User: The target is DNA-directed RNA polymerase subunit Rpo4 from Candidatus Pacearchaeota.

Target sequence: MIKDKKPITLAEARGLLKDAEGEKAKATADLIKKFTKINASDAIALKQQLMALDIAKLKEEDIVKIVDFMPEDADDVRKIFSGYDISLEQDEITKILEVIKKKK

Starting minibinder: RPFARFNDEEAREAARILLSLGGVEATDPEIISEALRRFRPDGGPLPVEVELAPNVSLLVETAFDPETGDIYDRRAEVIEYEPQ

Predicted structure:
Amino acid sequence: MIKDKKPITLAEARGLLKDAEGEKAKATADLIKKFTKINASDAIALKQQLMALDIAKLKEEDIVKIVDFMPEDADDVRKIFSGYDISLEQDEITKILEVIKKKK
Amino acid sequence: RPFARFNDEEAREAARILLSLGGVEATDPEIISEALRRFRPDGGPLPVEVELAPNVSLLVETAFDPETGDIYDRRAEVIEYEPQ
């Protein structure tokens, strides 16, 4: 029975596997490397900065998606949330992009 | 612009790693593509679960097309299970 689930960025996930032993952990870390280009410390900093924006509509899982996506413009942000019941104001989108752009 | 896309080499390498995690060793691109379709006939995310500690696992879910390189989903979760 599942007690708890916590979303994490792919970069953080790769970091958790770097110290693990075994073929499965190594192969999984190699797989994750194909999907993300930022390191764990940058991902953690971005997550913290995005959470500090205090955008009430965004849950932690949404912020993790933003970090994994690394959106470059407003259309990218809208694509992350297409099909969701989340409608971000332009001001909110601009704040998200400013955080991503500073770290890039 | 799409979420993300692998080039051909990246798509083959990611697919090869996924198949090796399922116990299938293949290097021929056509064999890799056919095997992934068989493992995921509906095209949904293929989960990989790695134990980090007793009752704690990392779940990684990916969905991509090995022929086009299109990436549909990529996410990770830490799952804690109730002890037994």

Model: Every structure and binding outcome here is predicted, and none is measured.

User: Does the binder's Y81R variant lose or gain affinity relative to the starting design?

Model: It gains predicted affinity and becomes the parent for further substitutions. On the binder's third strand, Y81 touches target I2, while R81 reaches both M1 and I2. The long, flexible arginine may fit the target's N-terminus better, although binder R74 loses a hydrogen bond to the backbone of target D68.

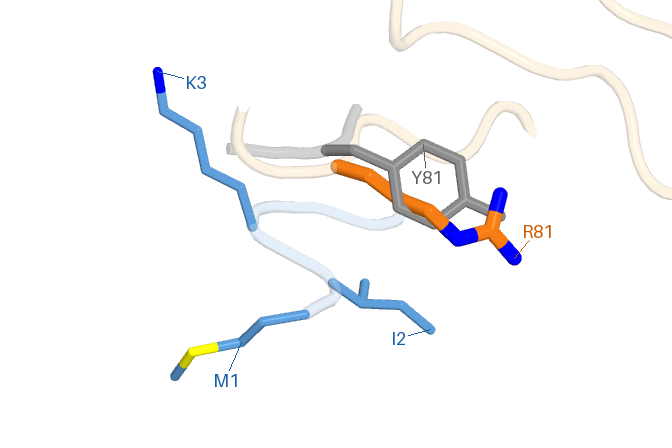
Y81R beside target M1, I2 and K3, with the old side chain gray, the new one orange and target residues blue. Dashes in these pictures mark polar contacts in a single prediction; the description keeps to bonds found in a majority of the models.

User: Is T62V bad news for binding?

Model: No, the prediction is neutral, and the parent stays. Both side chains rest against target F35 from the second strand, so the threonine hydroxyl seems dispensable.

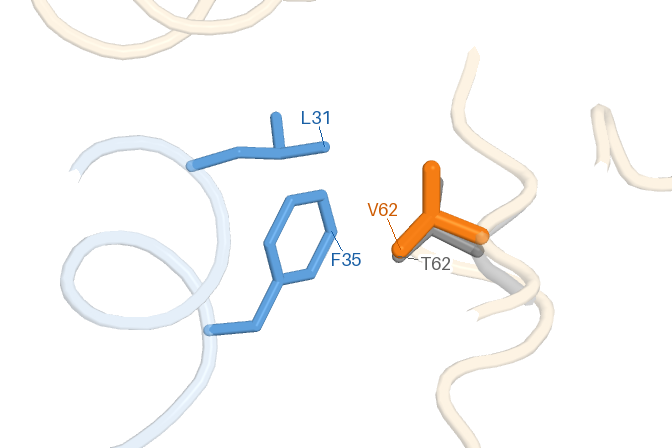
T62V with target L31 and F35.

User: If we introduce E77F, should we expect the binder to improve?

Model: No, expect a decline. E77, on the third strand, only grazes target residues K5 through I8, whereas phenylalanine presses against target K5, K6, P7 and E61. These mostly charged neighbors may suit a carboxylate better than an aromatic ring.

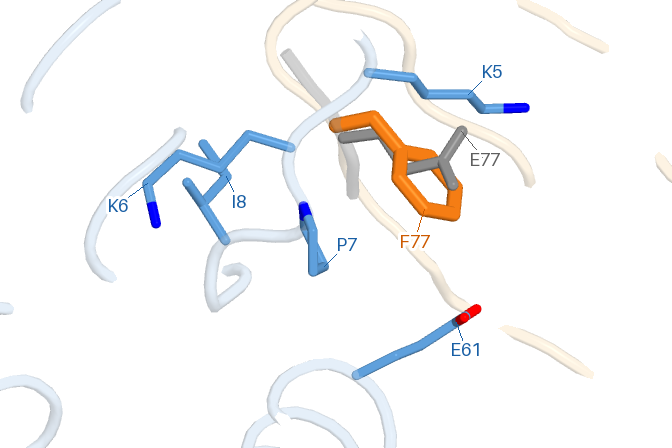
E77F among target K5, K6, P7, I8 and E61.

User: Does L58V lose or gain affinity against the parent?

Model: It loses predicted affinity. L58 reaches from the second strand to target A13 and L17, while valine touches L16 instead. The shorter side chain probably leaves this hydrophobic patch underfilled.

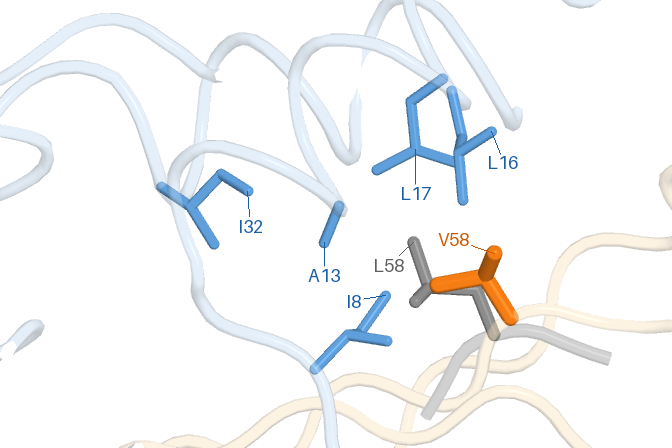
L58V near target A13, L16 and L17.

User: Does F6L spell trouble for binding?

Model: No, predicted binding rises, and Y81R+F6L becomes the parent. Either residue in this binder loop lies against target K34 and F35. With leucine, binder E10 gains contact with target K34, and binder A14 with target F35, suggesting that the smaller side chain lets the first helix settle more snugly.

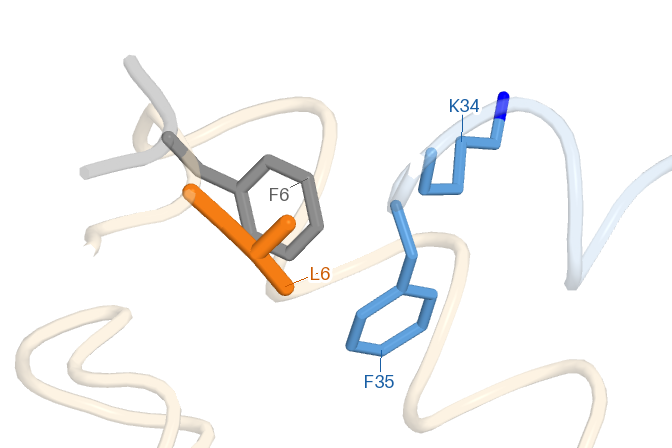
F6L with target K34 and F35.

User: Should we expect an improvement from the reversion R81Y?

Model: No, expect no meaningful change, so R81 stays. Tyrosine keeps target I2 and gives up M1, while binder I79 picks up target K5. Arginine's earlier advantage is not evident with L6 present, and the contacts don't clearly say why.

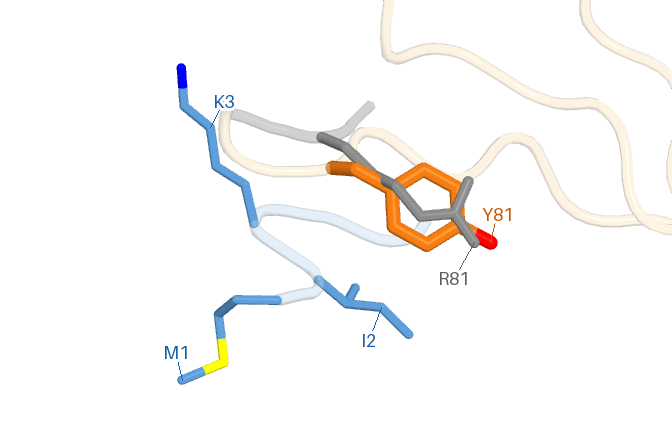
R81Y beside target M1, I2 and K3.

User: Is N7S a gain or a loss in affinity?

Model: Neither, as predicted, and it is not kept. This loop position makes no lasting contact with the target as asparagine or serine, which probably explains its tolerance.

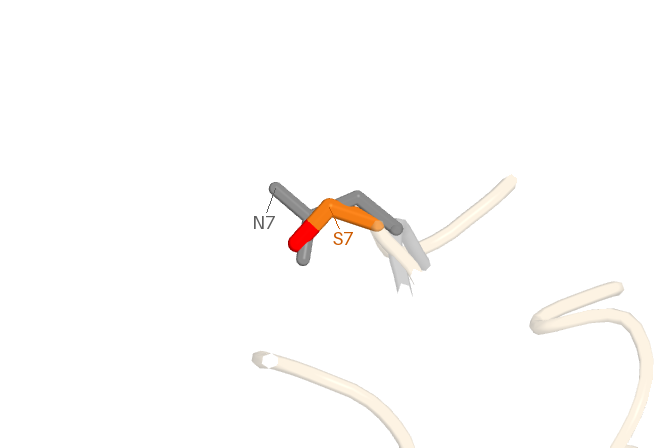
N7S, with no target residue near enough to draw.

User: Is I71P bad for binding?

Model: Yes, predicted binding suffers badly. Proline still touches target F35, as isoleucine does, but binder E10 loses target K34 and its salt bridge to K37, and binder V48 loses target T28. Proline's constrained backbone may reshape this loop and shift the wider interface.

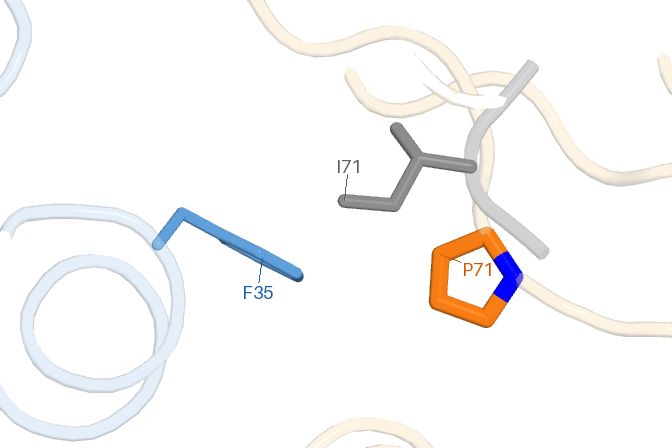
I71P by target F35, with the old binder superimposed on the new pose.

User: If we introduce E77F now that the parent carries L6, should it improve?

Model: No, expect a steep decline. The ring again lies against target K5, K6, P7 and E61, where glutamate makes glancing contact at most, and the binder's E10 and A14 contacts disappear. In both backgrounds, the added packing seems a poor trade for an acid near lysines.

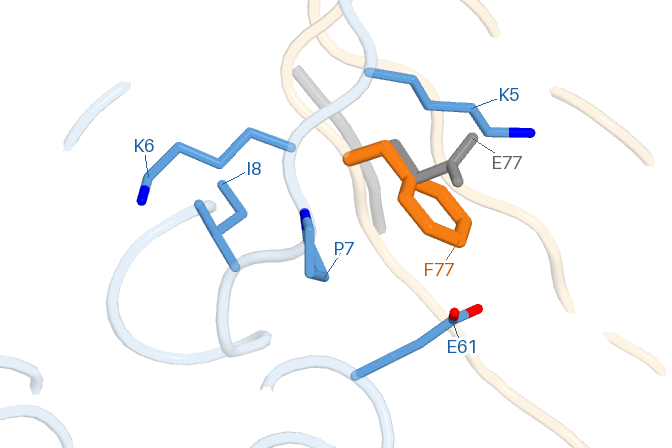
E77F with target K5, K6, P7, I8 and E61.

User: Which way does affinity move with L18H?

Model: Sharply down, in the prediction. Both residues meet target L31 from the first helix, but polar histidine is probably a poor partner for that leucine. Binder E10 and A14, on the same helix, also lose their target contacts.

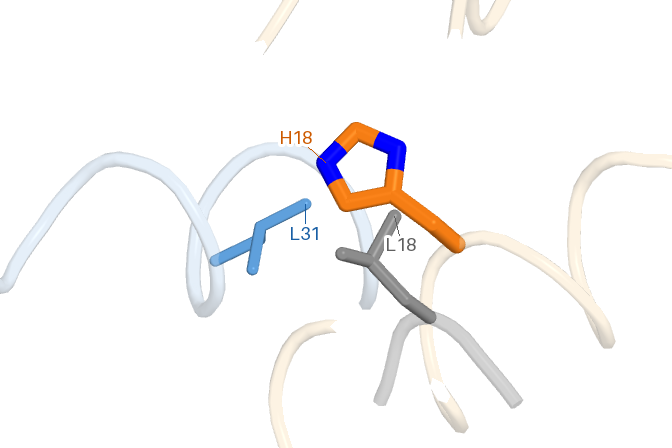
L18H beside target L31.

User: Is R74W bad news?

Model: Yes, modelled binding falls a long way. R74, on the third strand, lies against target L10 and F35 and hydrogen-bonds to the F35 backbone. Tryptophan keeps the packing but lacks that bond, and binder F64 also loses target F35. Bulk apparently cannot replace arginine's polar anchor.

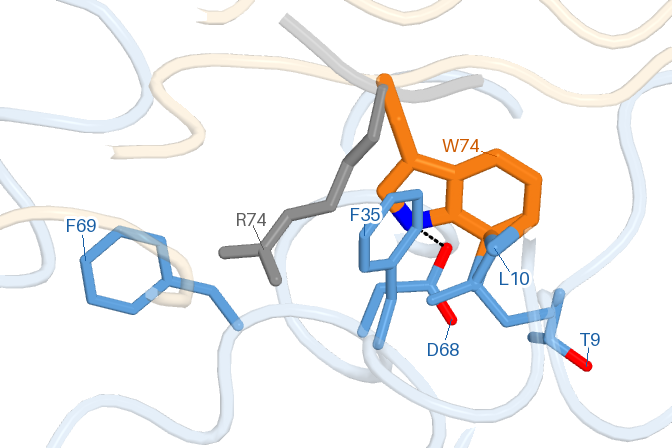
R74W among target L10, F35, D68 and F69.

User: Would E10D be expected to improve the binder?

Model: No, expect much the same binding, so E10 stays. Both acids touch target K34 from the first helix, and the shorter aspartate moves the salt bridge from target K37 to K34. Either lysine seems an adequate partner.

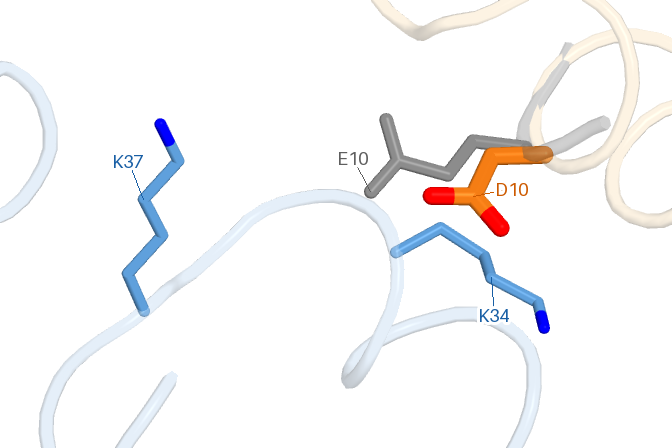
E10D with target K34 and K37.

User: Does the A76M variant gain or lose affinity?

Model: It loses a great deal of predicted affinity. This third-strand position keeps its backbone hydrogen bond to target I8, and methionine adds contacts with target I8, L10, A13 and I32. However, binder F3 loses target K79, and binder E10 loses target K34 and K37. The extra bulk may wedge the surfaces out of alignment.

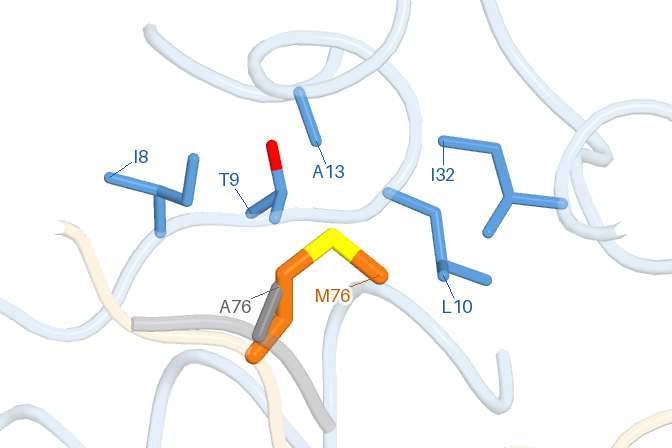
A76M among target I8, L10, A13 and I32.

User: Does E80R hurt binding?

Model: No, it is predicted to be neutral, and the parent is unchanged. Arginine gives up glutamate's packing and salt bridge with target K3, but also removes a like-charge pairing with target D4. These effects may cancel, while the third strand's backbone bonds to both residues persist.

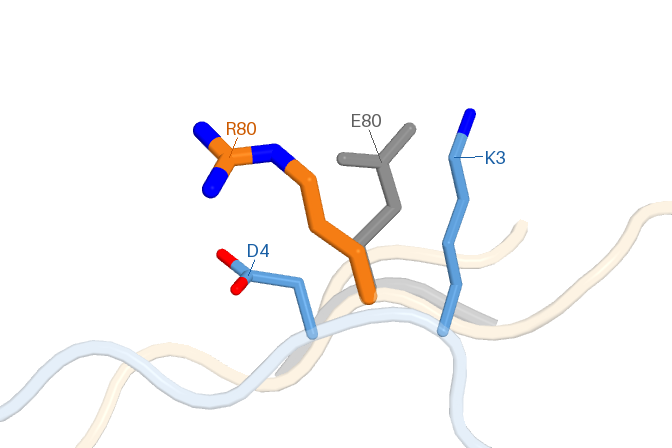
E80R beside target K3 and D4.

User: If we introduce R74Y, should binding improve?

Model: No, expect a large decline. Tyrosine keeps target L10 but trades the packing and backbone bond at target F35 for similar contacts at D68. Both aromatic replacements lose the F35 bond, which supports its importance, though both also cost the binder its E10 salt bridge and its F3 contact with target K79.

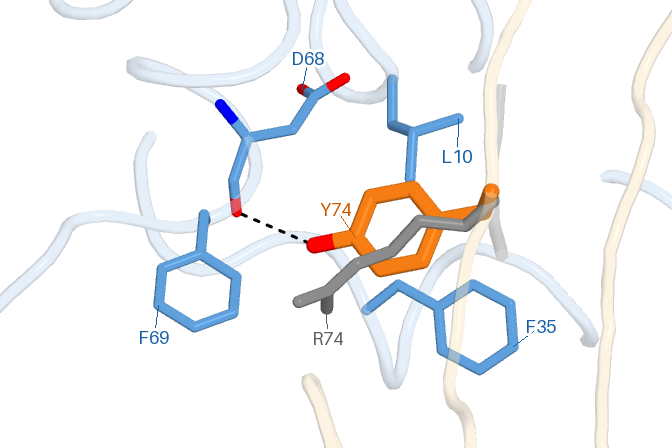
R74Y among target L10, F35, D68 and F69.

User: Does V78I raise or lower affinity relative to the parent?

Model: Neither is predicted, so V78 stays. Isoleucine preserves the third strand's backbone bond to target K6 and its contact with I8. It also reaches target L16, with no evident benefit.

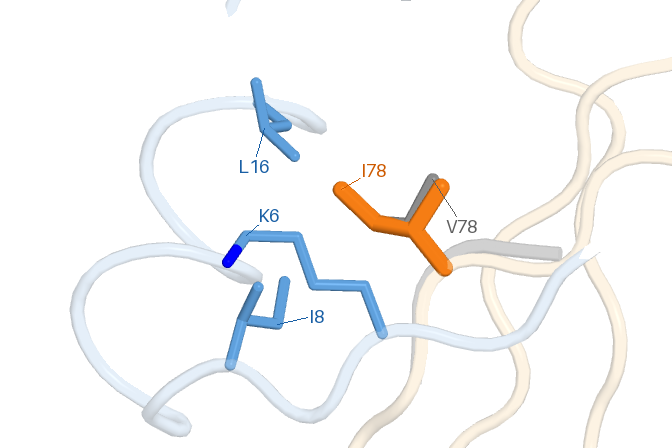
V78I with target K6, I8 and L16.

User: Is E82M bad news for binding?

Model: No, the computed effect is neutral, and it is not carried forward. In the loop after the third strand, methionine keeps glutamate's backbone bond to target M1 and its contact with K3. Added packing against M1 seems to count for little.

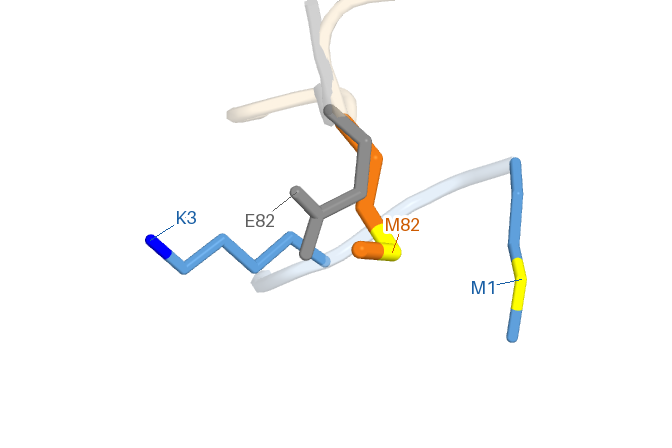
E82M beside target M1 and K3.

User: Should we expect E82K to improve on the parent?

Model: No, expect no real change, so E82 stays. Side-chain contact moves from target K3 to M1. The backbone bond to M1 survives with glutamate, methionine and lysine, which may be why charge matters little here.

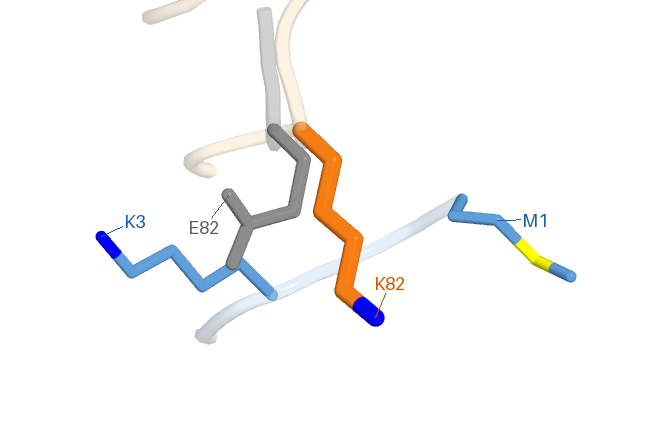
E82K beside target M1 and K3.

User: Does A14L lose or gain affinity?

Model: It loses heavily in the prediction. A14, on the first helix, sits against target F35, whereas leucine meets L31 instead. Binder L6, E10 and I17 lose contacts with target K34, K37 and D30, respectively, suggesting that the larger residue displaces the helix.

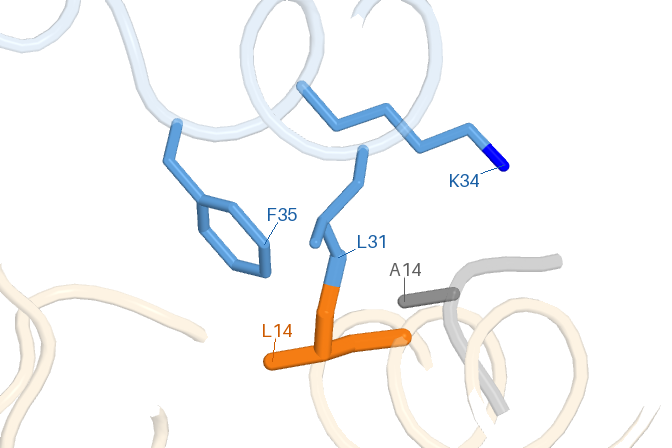
A14L near target L31, K34 and F35.

User: Which design is best overall?

Model: Y81R+F6L, which is predicted to bind far better than the start and has a confidently modelled interface.

Its sequence: RPFARLNDEEAREAARILLSLGGVEATDPEIISEALRRFRPDGGPLPVEVELAPNVSLLVETAFDPETGDIYDRRAEVIEREPQ

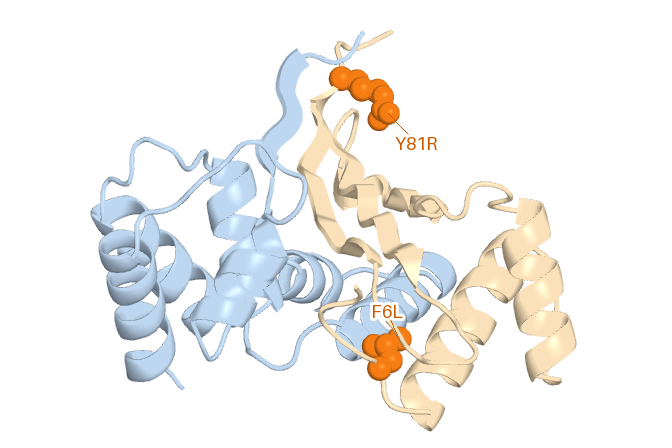
The whole final complex, with the target pale blue, the binder pale orange and the Y81R+F6L side chains as orange spheres.

User: What does this target want from a binder?

Model: The predictions favor closely fitted hydrophobic packing: binder L6 and A14 around target F35, binder L18 against target L31, and binder L58 against target A13 and L17. They also favor arginine at binder position 74, bonded to the target's F35 backbone, and a third strand paired with the target's N-terminal backbone. Binder position 10 accepts either acid, and positions 80 to 82 tolerate varied side chains, with R81 helping in the starting background.

They argue against enlarging binder A14 or A76, shortening L58, making L18 polar, putting proline at 71, or placing aromatics at 74 or 77. Added local contacts do not ensure better predicted binding, especially when contacts elsewhere are lost.